Scientist: The starting design is a 67-residue minibinder against a DoxX family protein from a Candidatus Manganitrophaceae bacterium.

The target reads: MHKLIALLKAGETPWGSIYLRVLALTYLGLAGVHFAGLLDYGDVRLEKMTTAAKTVSLIYGQIFAIGAVGLWMRRPWGVGLFFLIAFSQLAVYAGFPELIATTDKGLQTLEGFINYHISTLAIFALIRIQGR

The binder reads: NDKIIAILILLHILFQLDFFDSIVDYYFDDDDGGGSPKTKKIKKIYKKIRDKIRDFAERLLIKVLRQ

Predicted complex (target, then binder):
């Protein structure tokens, strides 16, 4: 319990504070691109999206946006959403990639999301291990 | 180890720009290669912001490495 609470309070440390704001900016961008697909604004057309892709875009567009707010404000609940988003998207994109993406370009993009989440978790862990 | 943490964060930012380049290409690239006026405008704005972030991160990285 105490170790989990300490991780959620990363925003009270100098380097944790800086990294949470970096995460917030990238989360805002990711929220935007998930919503772009749903709004049929780009080349990823709504009518060509699988039911799973529509569901992922709707859920993650909202939760990335909410997480971005929490991470920018350096709130413990924003860090909680960071863990929720990172682990859940890793599970979905690594476990069920063909349900989400039907093209080689789409599958390559999912691999990018996997690498992104692994790297953010790794950097966060390194910052927290240093205790700063 | 503040220097090491700063270097890691700056390198991570630069790495994430490559990821966002691929995301923009996937979501806002036209199949016919011409692109609509809306997607061209969005990509132009993104590239402007990306270049500013890259320049800032690179300058900070050089400054940190020179310490």
């Amino acid at each position: 319990m105490h170790k989990l609470i300490a991780l959620l309070k990363a925003g009270e440390t100098p380097w944790g504070s800086i990294y949470l704001r970096v995460l917030a900016l990238t989360y805002l961008g990711l929220a935007g691109v998930h919503f772009a697909g749903l709004l049929d604004y780009g080349d990823v057309r709504l009518e060509k999206m699988t039911t799973a892709a529509k569901t992922v875009s709707l859920i993650y567009g909202q939760i990335f946006a909410i997480g971005a707010v929490g991470l920018w404000m350096r709130r413990p609940w924003g860090v909680g959403l960071f863990f929720l988003i990172a682990f859940s998207q890793l599970a979905v994109y690594a476990g069920f990639p063909e349900l989400i993406a039907t093209t080689d370009k789409g599958l390559q993009t999912l691999e990018g999301f996997i690498n992104y989440h692994i790297s953010t978790l790794a950097i966060f862990a390194l910052i927290r291990i240093q205790g700063r | 180890n503040d220097k090491i943490i700063a270097i890691l964060i700056l390198l991570h930012i630069l790495f994430q720009l490559d990821f966002f380049d691929s995301i923009v290409d996937y979501y806002f690239d036209d199949d016919d290669g011409g692109g609509s006026p809306k997607t061209k405008k969005i990509k132009k704005i993104y590239k402007k912001i990306r270049d500013k972030i890259r320049d800032f991160a690179e300058r900070l990285l050089i400054k940190v490495l020179r310490q």

How does it sit?

Colleague: Every structure and outcome here is computed, and none is measured. The binder's first helix lies along the target's helices, running from target W15 and R132, past Y19 and Y116, to V33 and K105. The binder's following loop and the start of its second helix meet a target loop around Y41 and D43.

Scientist: If L8V and D25P go into the binder, is the complex more or less stable?

Colleague: About equally stable, by prediction, so the starting design remains the current lead. Binder V8 rests against target I123 and L126, which leucine only grazes. Proline keeps position 25's hydrogen bond to target K105, which comes from the backbone, though binder D29 loses its salt bridge to that lysine.

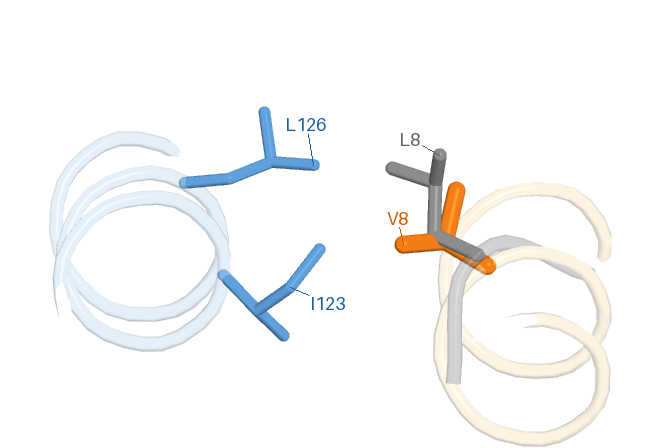
L8V near target I123 and L126, with the old side chain gray, the new one orange and target residues blue. In every panel, a dashed line is a polar contact in that particular model; the text follows the consensus of the predictions, so the two can differ.

Scientist: How would a binder carrying D2M, I23H and F28N fare?

Colleague: Likely far worse. No reliable placement emerges, so the new contacts are unknown. Originally, binder D2 pairs with target R132, I23 lies against target V33 and F113, and F28 covers target A36 and G42. Polar replacements may suit those last two nonpolar contacts poorly.

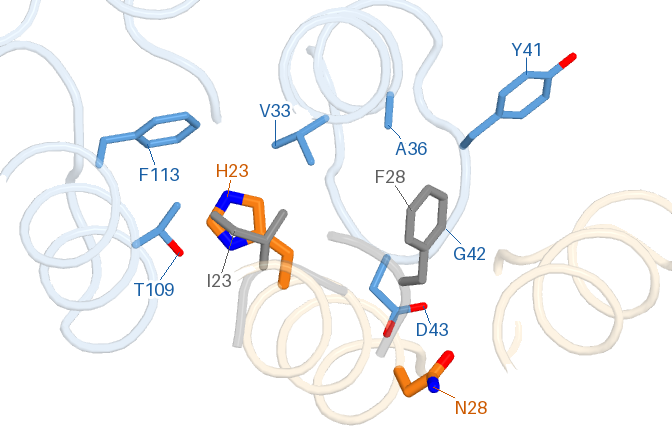
I23H and F28N near target V33, A36, G42 and F113.

Scientist: True or false: F15Q, Q16A and F19L would cost some binding.

Colleague: False; predicted binding improves, and this becomes the current lead. Binder F15 hardly reaches target S119, whereas glutamine hydrogen-bonds to it and to the backbone of target N115. The smaller A16 and L19 still meet target Y116, and L19 keeps target G112 and F113 but gives up L30. An amide plausibly suits this polar spot, though the swaps share the credit.

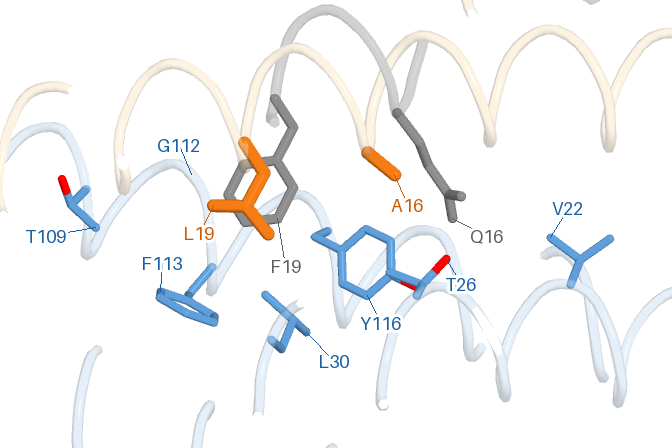
F19L and Q16A near target L30, G112, F113 and Y116.

Scientist: Do Y26V, D31V and G35S make that complex more or less stable?

Colleague: Modelled stability is about the same, and they are set aside. Binder V26 keeps target K105 but loses G106, V31 forfeits a salt bridge to that lysine, and position 35 still just brushes target D43. These contacts seem dispensable here.

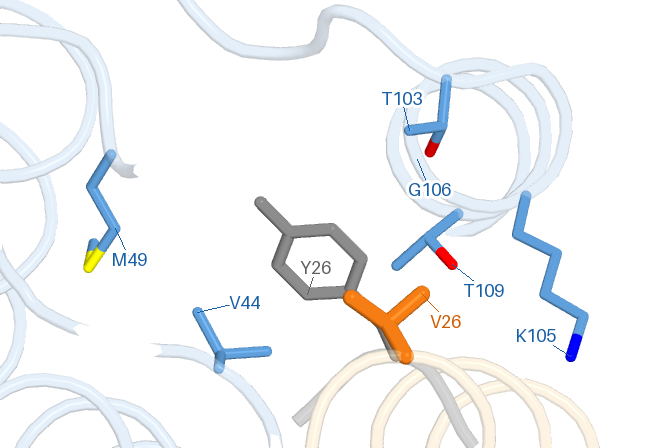
Y26V near target K105, G106 and T109.

Scientist: How would D2V with H12Q compare with the current lead?

Colleague: Likely on par, so neither is kept. Binder V2 still leans on target W15, without aspartate's hydrogen bond to it or salt bridge to target R132. Q12 preserves histidine's hydrogen bond to target Y19 and most of its packing, which may explain the tolerance.

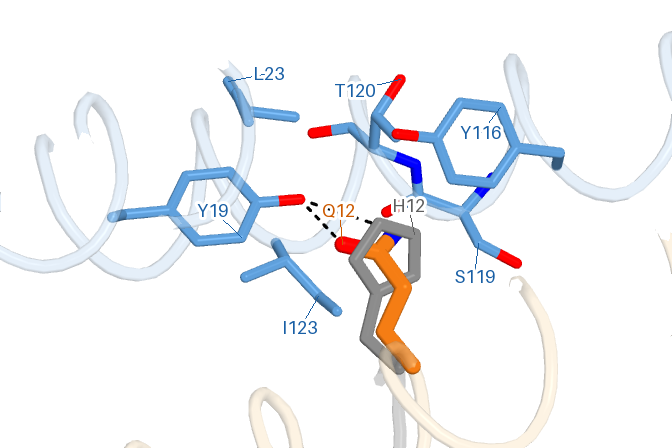
H12Q near target Y19, Y116, T120 and I123.

Scientist: True or false: L8Y, A16L and F28Y would weaken binding.

Colleague: True in the predictions, so they are dropped. Binder Y8 reaches target L126 and L16 adds target T26, but Y28 loses target A36 and G42, keeping Y41. Binder I13 and F20 also lose target V22 and T26, respectively. The extra bulk may disturb the helix's seating.

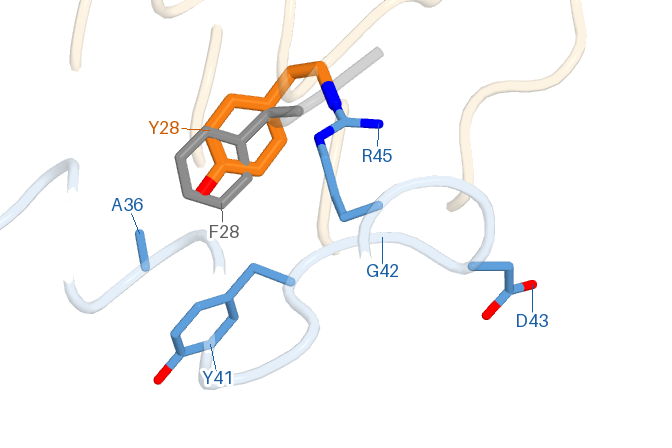
F28Y near target A36, Y41 and G42.

Scientist: With D2I, I9V and I42W, does stability rise or fall?

Colleague: It is predicted to fall, and the current lead stands. Binder I9 packs against target W15 and Y19, while the shorter valine only skims Y19. I2 loses aspartate's polar bonds, and W42 finds no lasting partner. Since the round with D2V tolerates losing those bonds, I suspect position 9.

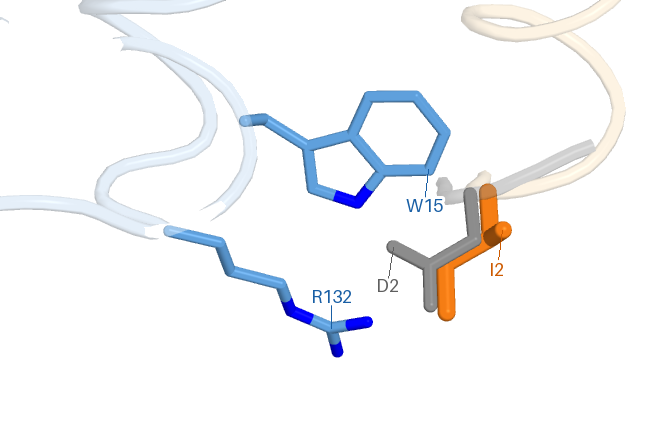
D2I near target W15 and R132.

Scientist: Were the binder to carry F20T and F28W, how would it do?

Colleague: Probably as well as the current lead, which stays. Binder F20 spans target T26, G29, L30 and V33, a surface threonine largely vacates. W28 keeps target A36 and trades Y41 and G42 for V33 and G37. The larger ring may compensate for the loss.

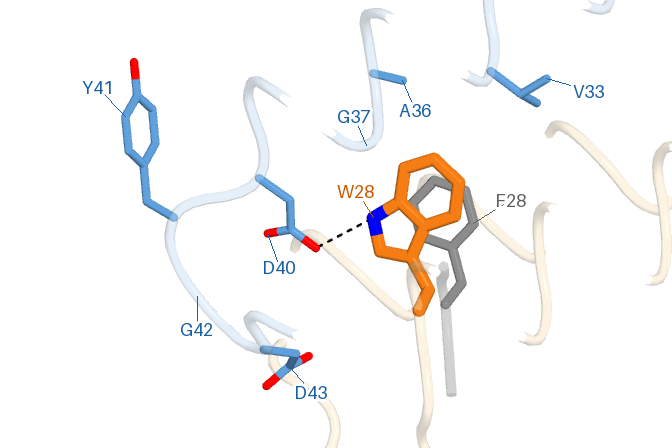
F28W near target V33, A36, G37 and Y41.

Scientist: True or false: L8I and I23L would cost binding.

Colleague: False; computed binding improves, and both carry forward. Binder I8 settles against target I123, previously only grazed. L23 keeps target V33 and F113 and adds T109, while binder V24 gains target V33. Both swaps move a branch without changing size, suggesting a better fit of shape.

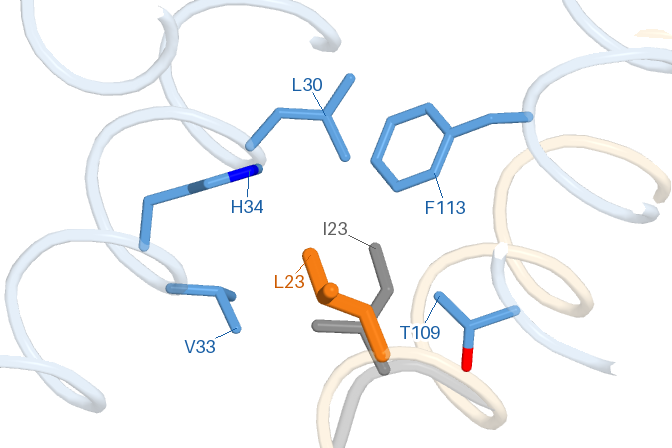
I23L near target V33, T109 and F113.

Scientist: If H12L, Y26F and D29P go in, is the complex more or less stable?

Colleague: More stable, as modelled, making this the current lead. Binder L12 gives up the hydrogen bond to target Y19 but still nestles among Y19, Y116, T120 and I123, so nonpolar packing seems sufficient there. F26 adds target M49, a natural partner for a ring. P29 exchanges a salt bridge with target K105 for contact with R45. No single swap can be credited.

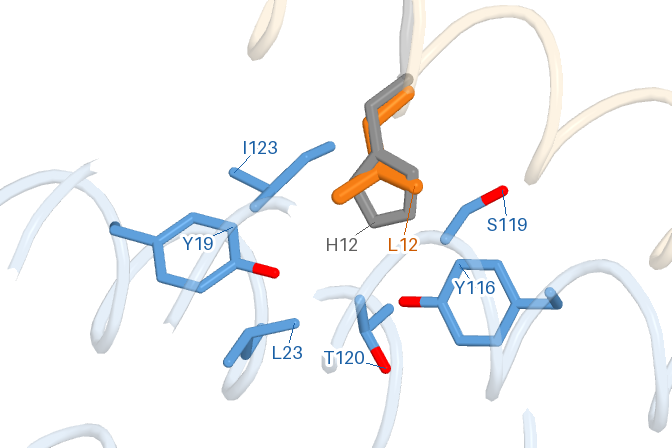
H12L near target Y19, Y116, T120 and I123.

Scientist: How would A6S, I9M and I13L fare against that?

Colleague: Likely worse, so they are discarded. Binder M9 keeps isoleucine's partners and adds target I18, but S6 nearly lets go of target W15, and L13 loses target V22. The longer reach apparently fails to offset looser packing on either side.

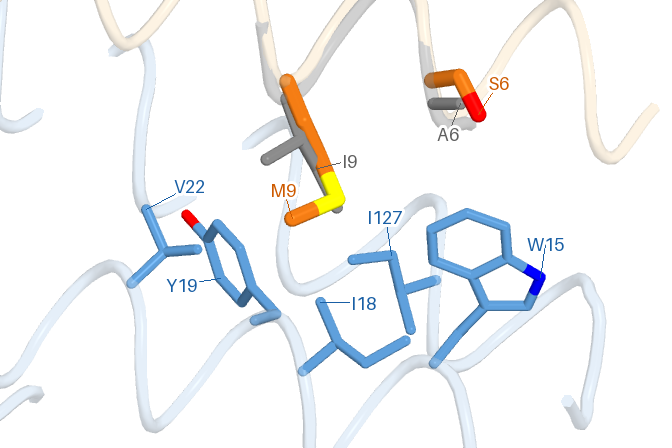
I9M and A6S near target W15, I18, Y19 and V22.

Scientist: True or false: N1S and V24I would reduce binding.

Colleague: False; a gain is predicted, and both join the current lead. Binder S1, like asparagine, scarcely meets target Q130, and I24, like valine, sits on target V33. The salt bridge to target K105 passes from binder D25 to D31. Isoleucine may fill the space better, but the contacts don't clearly explain the gain.

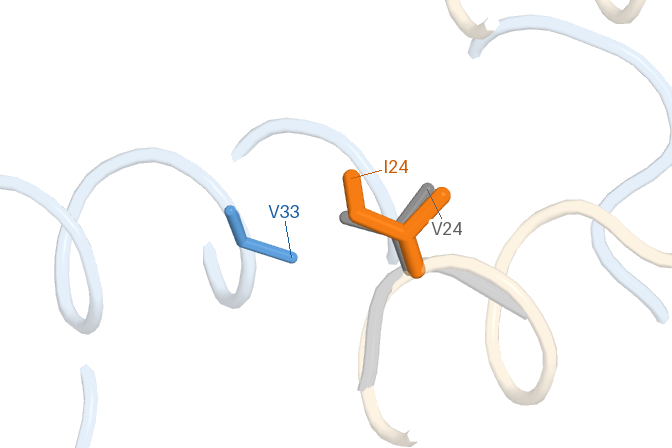
V24I beside target V33.

Scientist: Would F20I, S22N and I53T leave the complex more or less stable?

Colleague: Less stable, by prediction, so none is kept. Binder I20 retains only target L30 from the ring's broad footprint. Binder S22 hydrogen-bonds to target T109 through side chain and backbone; N22 keeps the backbone bond and touches target Q108. Position 53 stays off the interface. Losing the ring may matter here because, unlike in the F20T round, no binder W28 compensates.

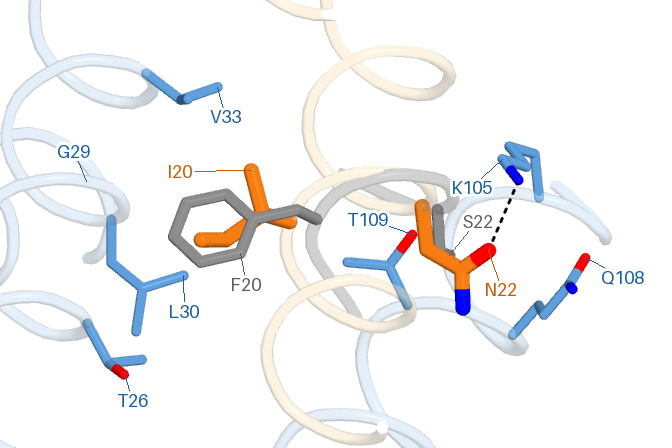
F20I and S22N near target T26, L30, Q108 and T109.

Scientist: And how would S22N do alongside K47D?

Colleague: Likely level with the current lead, which is retained. Binder N22 now hydrogen-bonds to target Q108, perhaps making up for serine's lost bonds to target T109. Binder position 47 has no persistent target contact with either charge.

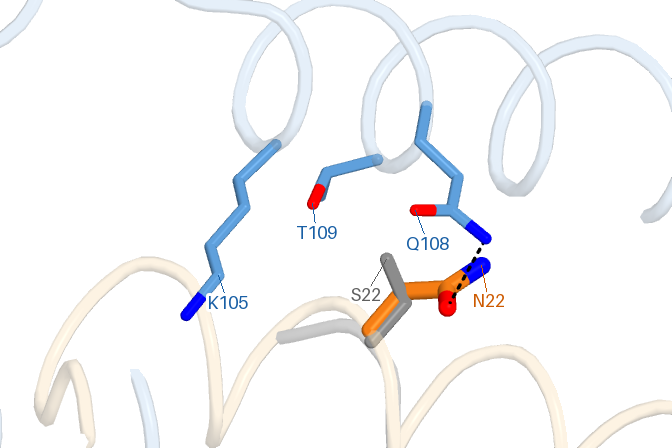
S22N near target K105, Q108 and T109.

Scientist: True or false: S22N with Y46L and L61K would cost binding.

Colleague: True; expected binding drops, and the current lead holds. Binder N22 hydrogen-bonds to target K105 and Q108, while positions 46 and 61 engage the target neither before nor after. Binder I5 loses target I127, but the contacts explain little. With S22N tolerated in the previous round, the second-helix swaps may be unsettling the binder's own fold.

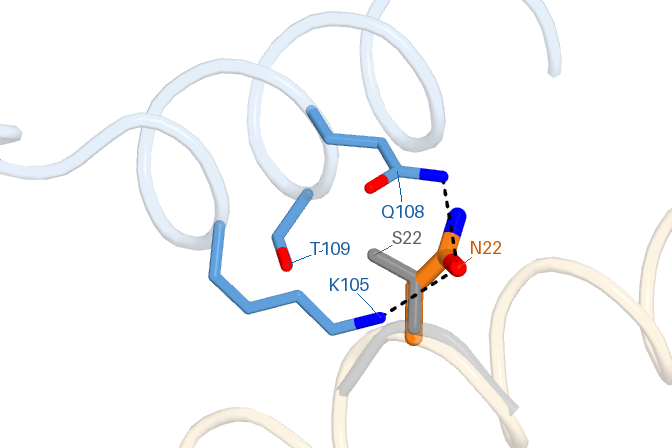
S22N beside target K105, Q108 and T109.

Scientist: If I9L and L23R go in, which way does stability move?

Colleague: Sharply down in the predictions, so both are dropped. Binder L9 keeps target W15 and Y19 but loses V22. R23 retains target F113 and abandons V33, H34 and T109. A long, charged side chain probably fits badly on this largely nonpolar patch.

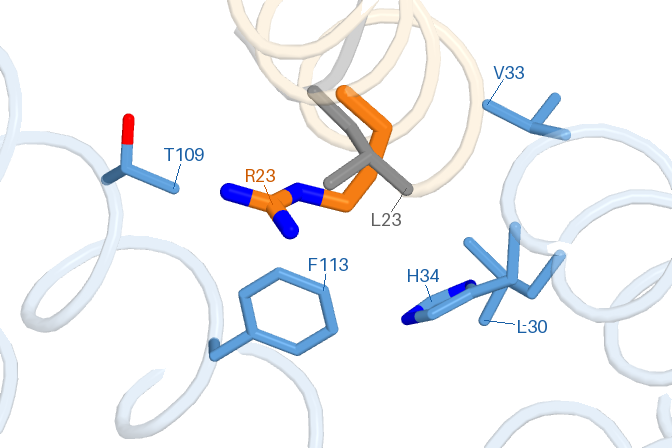
L23R near target V33, H34, T109 and F113.

Scientist: Were the binder to carry I9R and L23V, how would it fare?

Colleague: Likely far worse than the current lead, which stays. There is no trustworthy bound arrangement to inspect. I infer that arginine brings charge to where binder I9 meets target W15, Y19 and V22, while valine may fall short of leucine's partners.

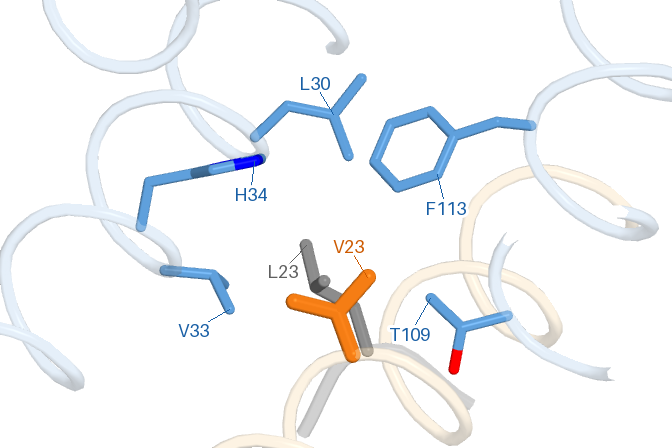
L23V near target V33, H34, T109 and F113.

Scientist: True or false: I9W and S36E would sacrifice binding.

Colleague: True, with a large predicted loss, so neither is adopted. Binder W9 gains target I18 and I127 but leaves W15, as do binder D2 and I5. E36 loses serine's backbone hydrogen bond to target D43. The bulky ring may pry the start of the helix away.

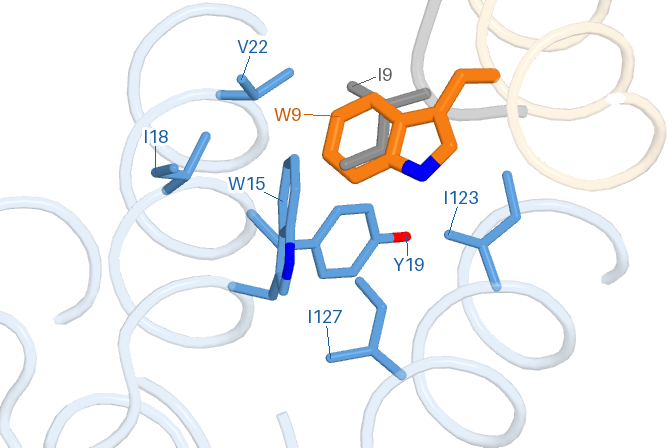
I9W near target W15, I18, Y19, V22 and I127.

Scientist: Which design comes out best overall?

Colleague: The one carrying N1S, L8I, H12L, F15Q, Q16A, F19L, I23L, V24I, Y26F and D29P. It is predicted to do far better than the start, with a confidently modelled interface.

Its sequence is: SDKIIAIIILLLILQALDLFDSLIDFYFPDDDGGGSPKTKKIKKIYKKIRDKIRDFAERLLIKVLRQ

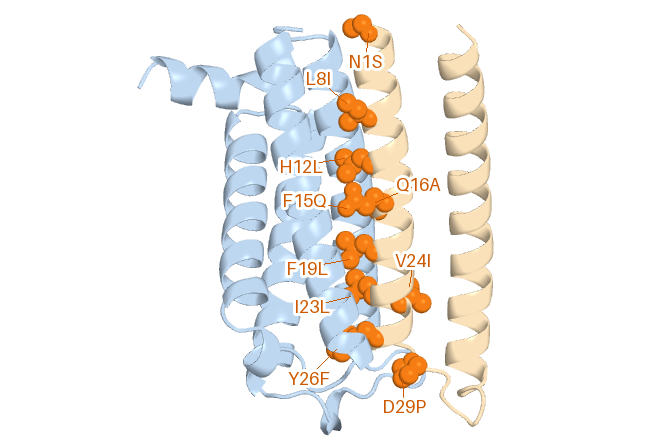
The whole final complex, with the target pale blue, the binder pale orange and side chains that differ from the start as orange spheres.

Scientist: So what does this target want from a binder?

Colleague: The predictions favor a closely fitted, mostly nonpolar helix face, though grouped swaps make each assignment an inference. That means binder I5, A6 and I9 around target W15, I8 and L12 against target I123, I13 on target V22, and a small A16 with L19 at target Y116. Further along, binder F20, L23 and I24 surround target V33, while rings at binder 26 and 28 cover target M49 and the stretch from A36 to G42.

Polar groups are favored where they have partners: binder Q15 at target N115 and S119, and serine or asparagine at binder 22 near target T109. Individual salt bridges seem negotiable.

The predictions argue against charged or polar residues at binder 9 and 23, against enlarging 8, 16 and 28 together, and possibly against disturbing the second helix's Y46 and L61. Above all, they favor keeping binder I9, since every round that replaces it fares worse, whether the newcomer is smaller, larger or merely branched differently.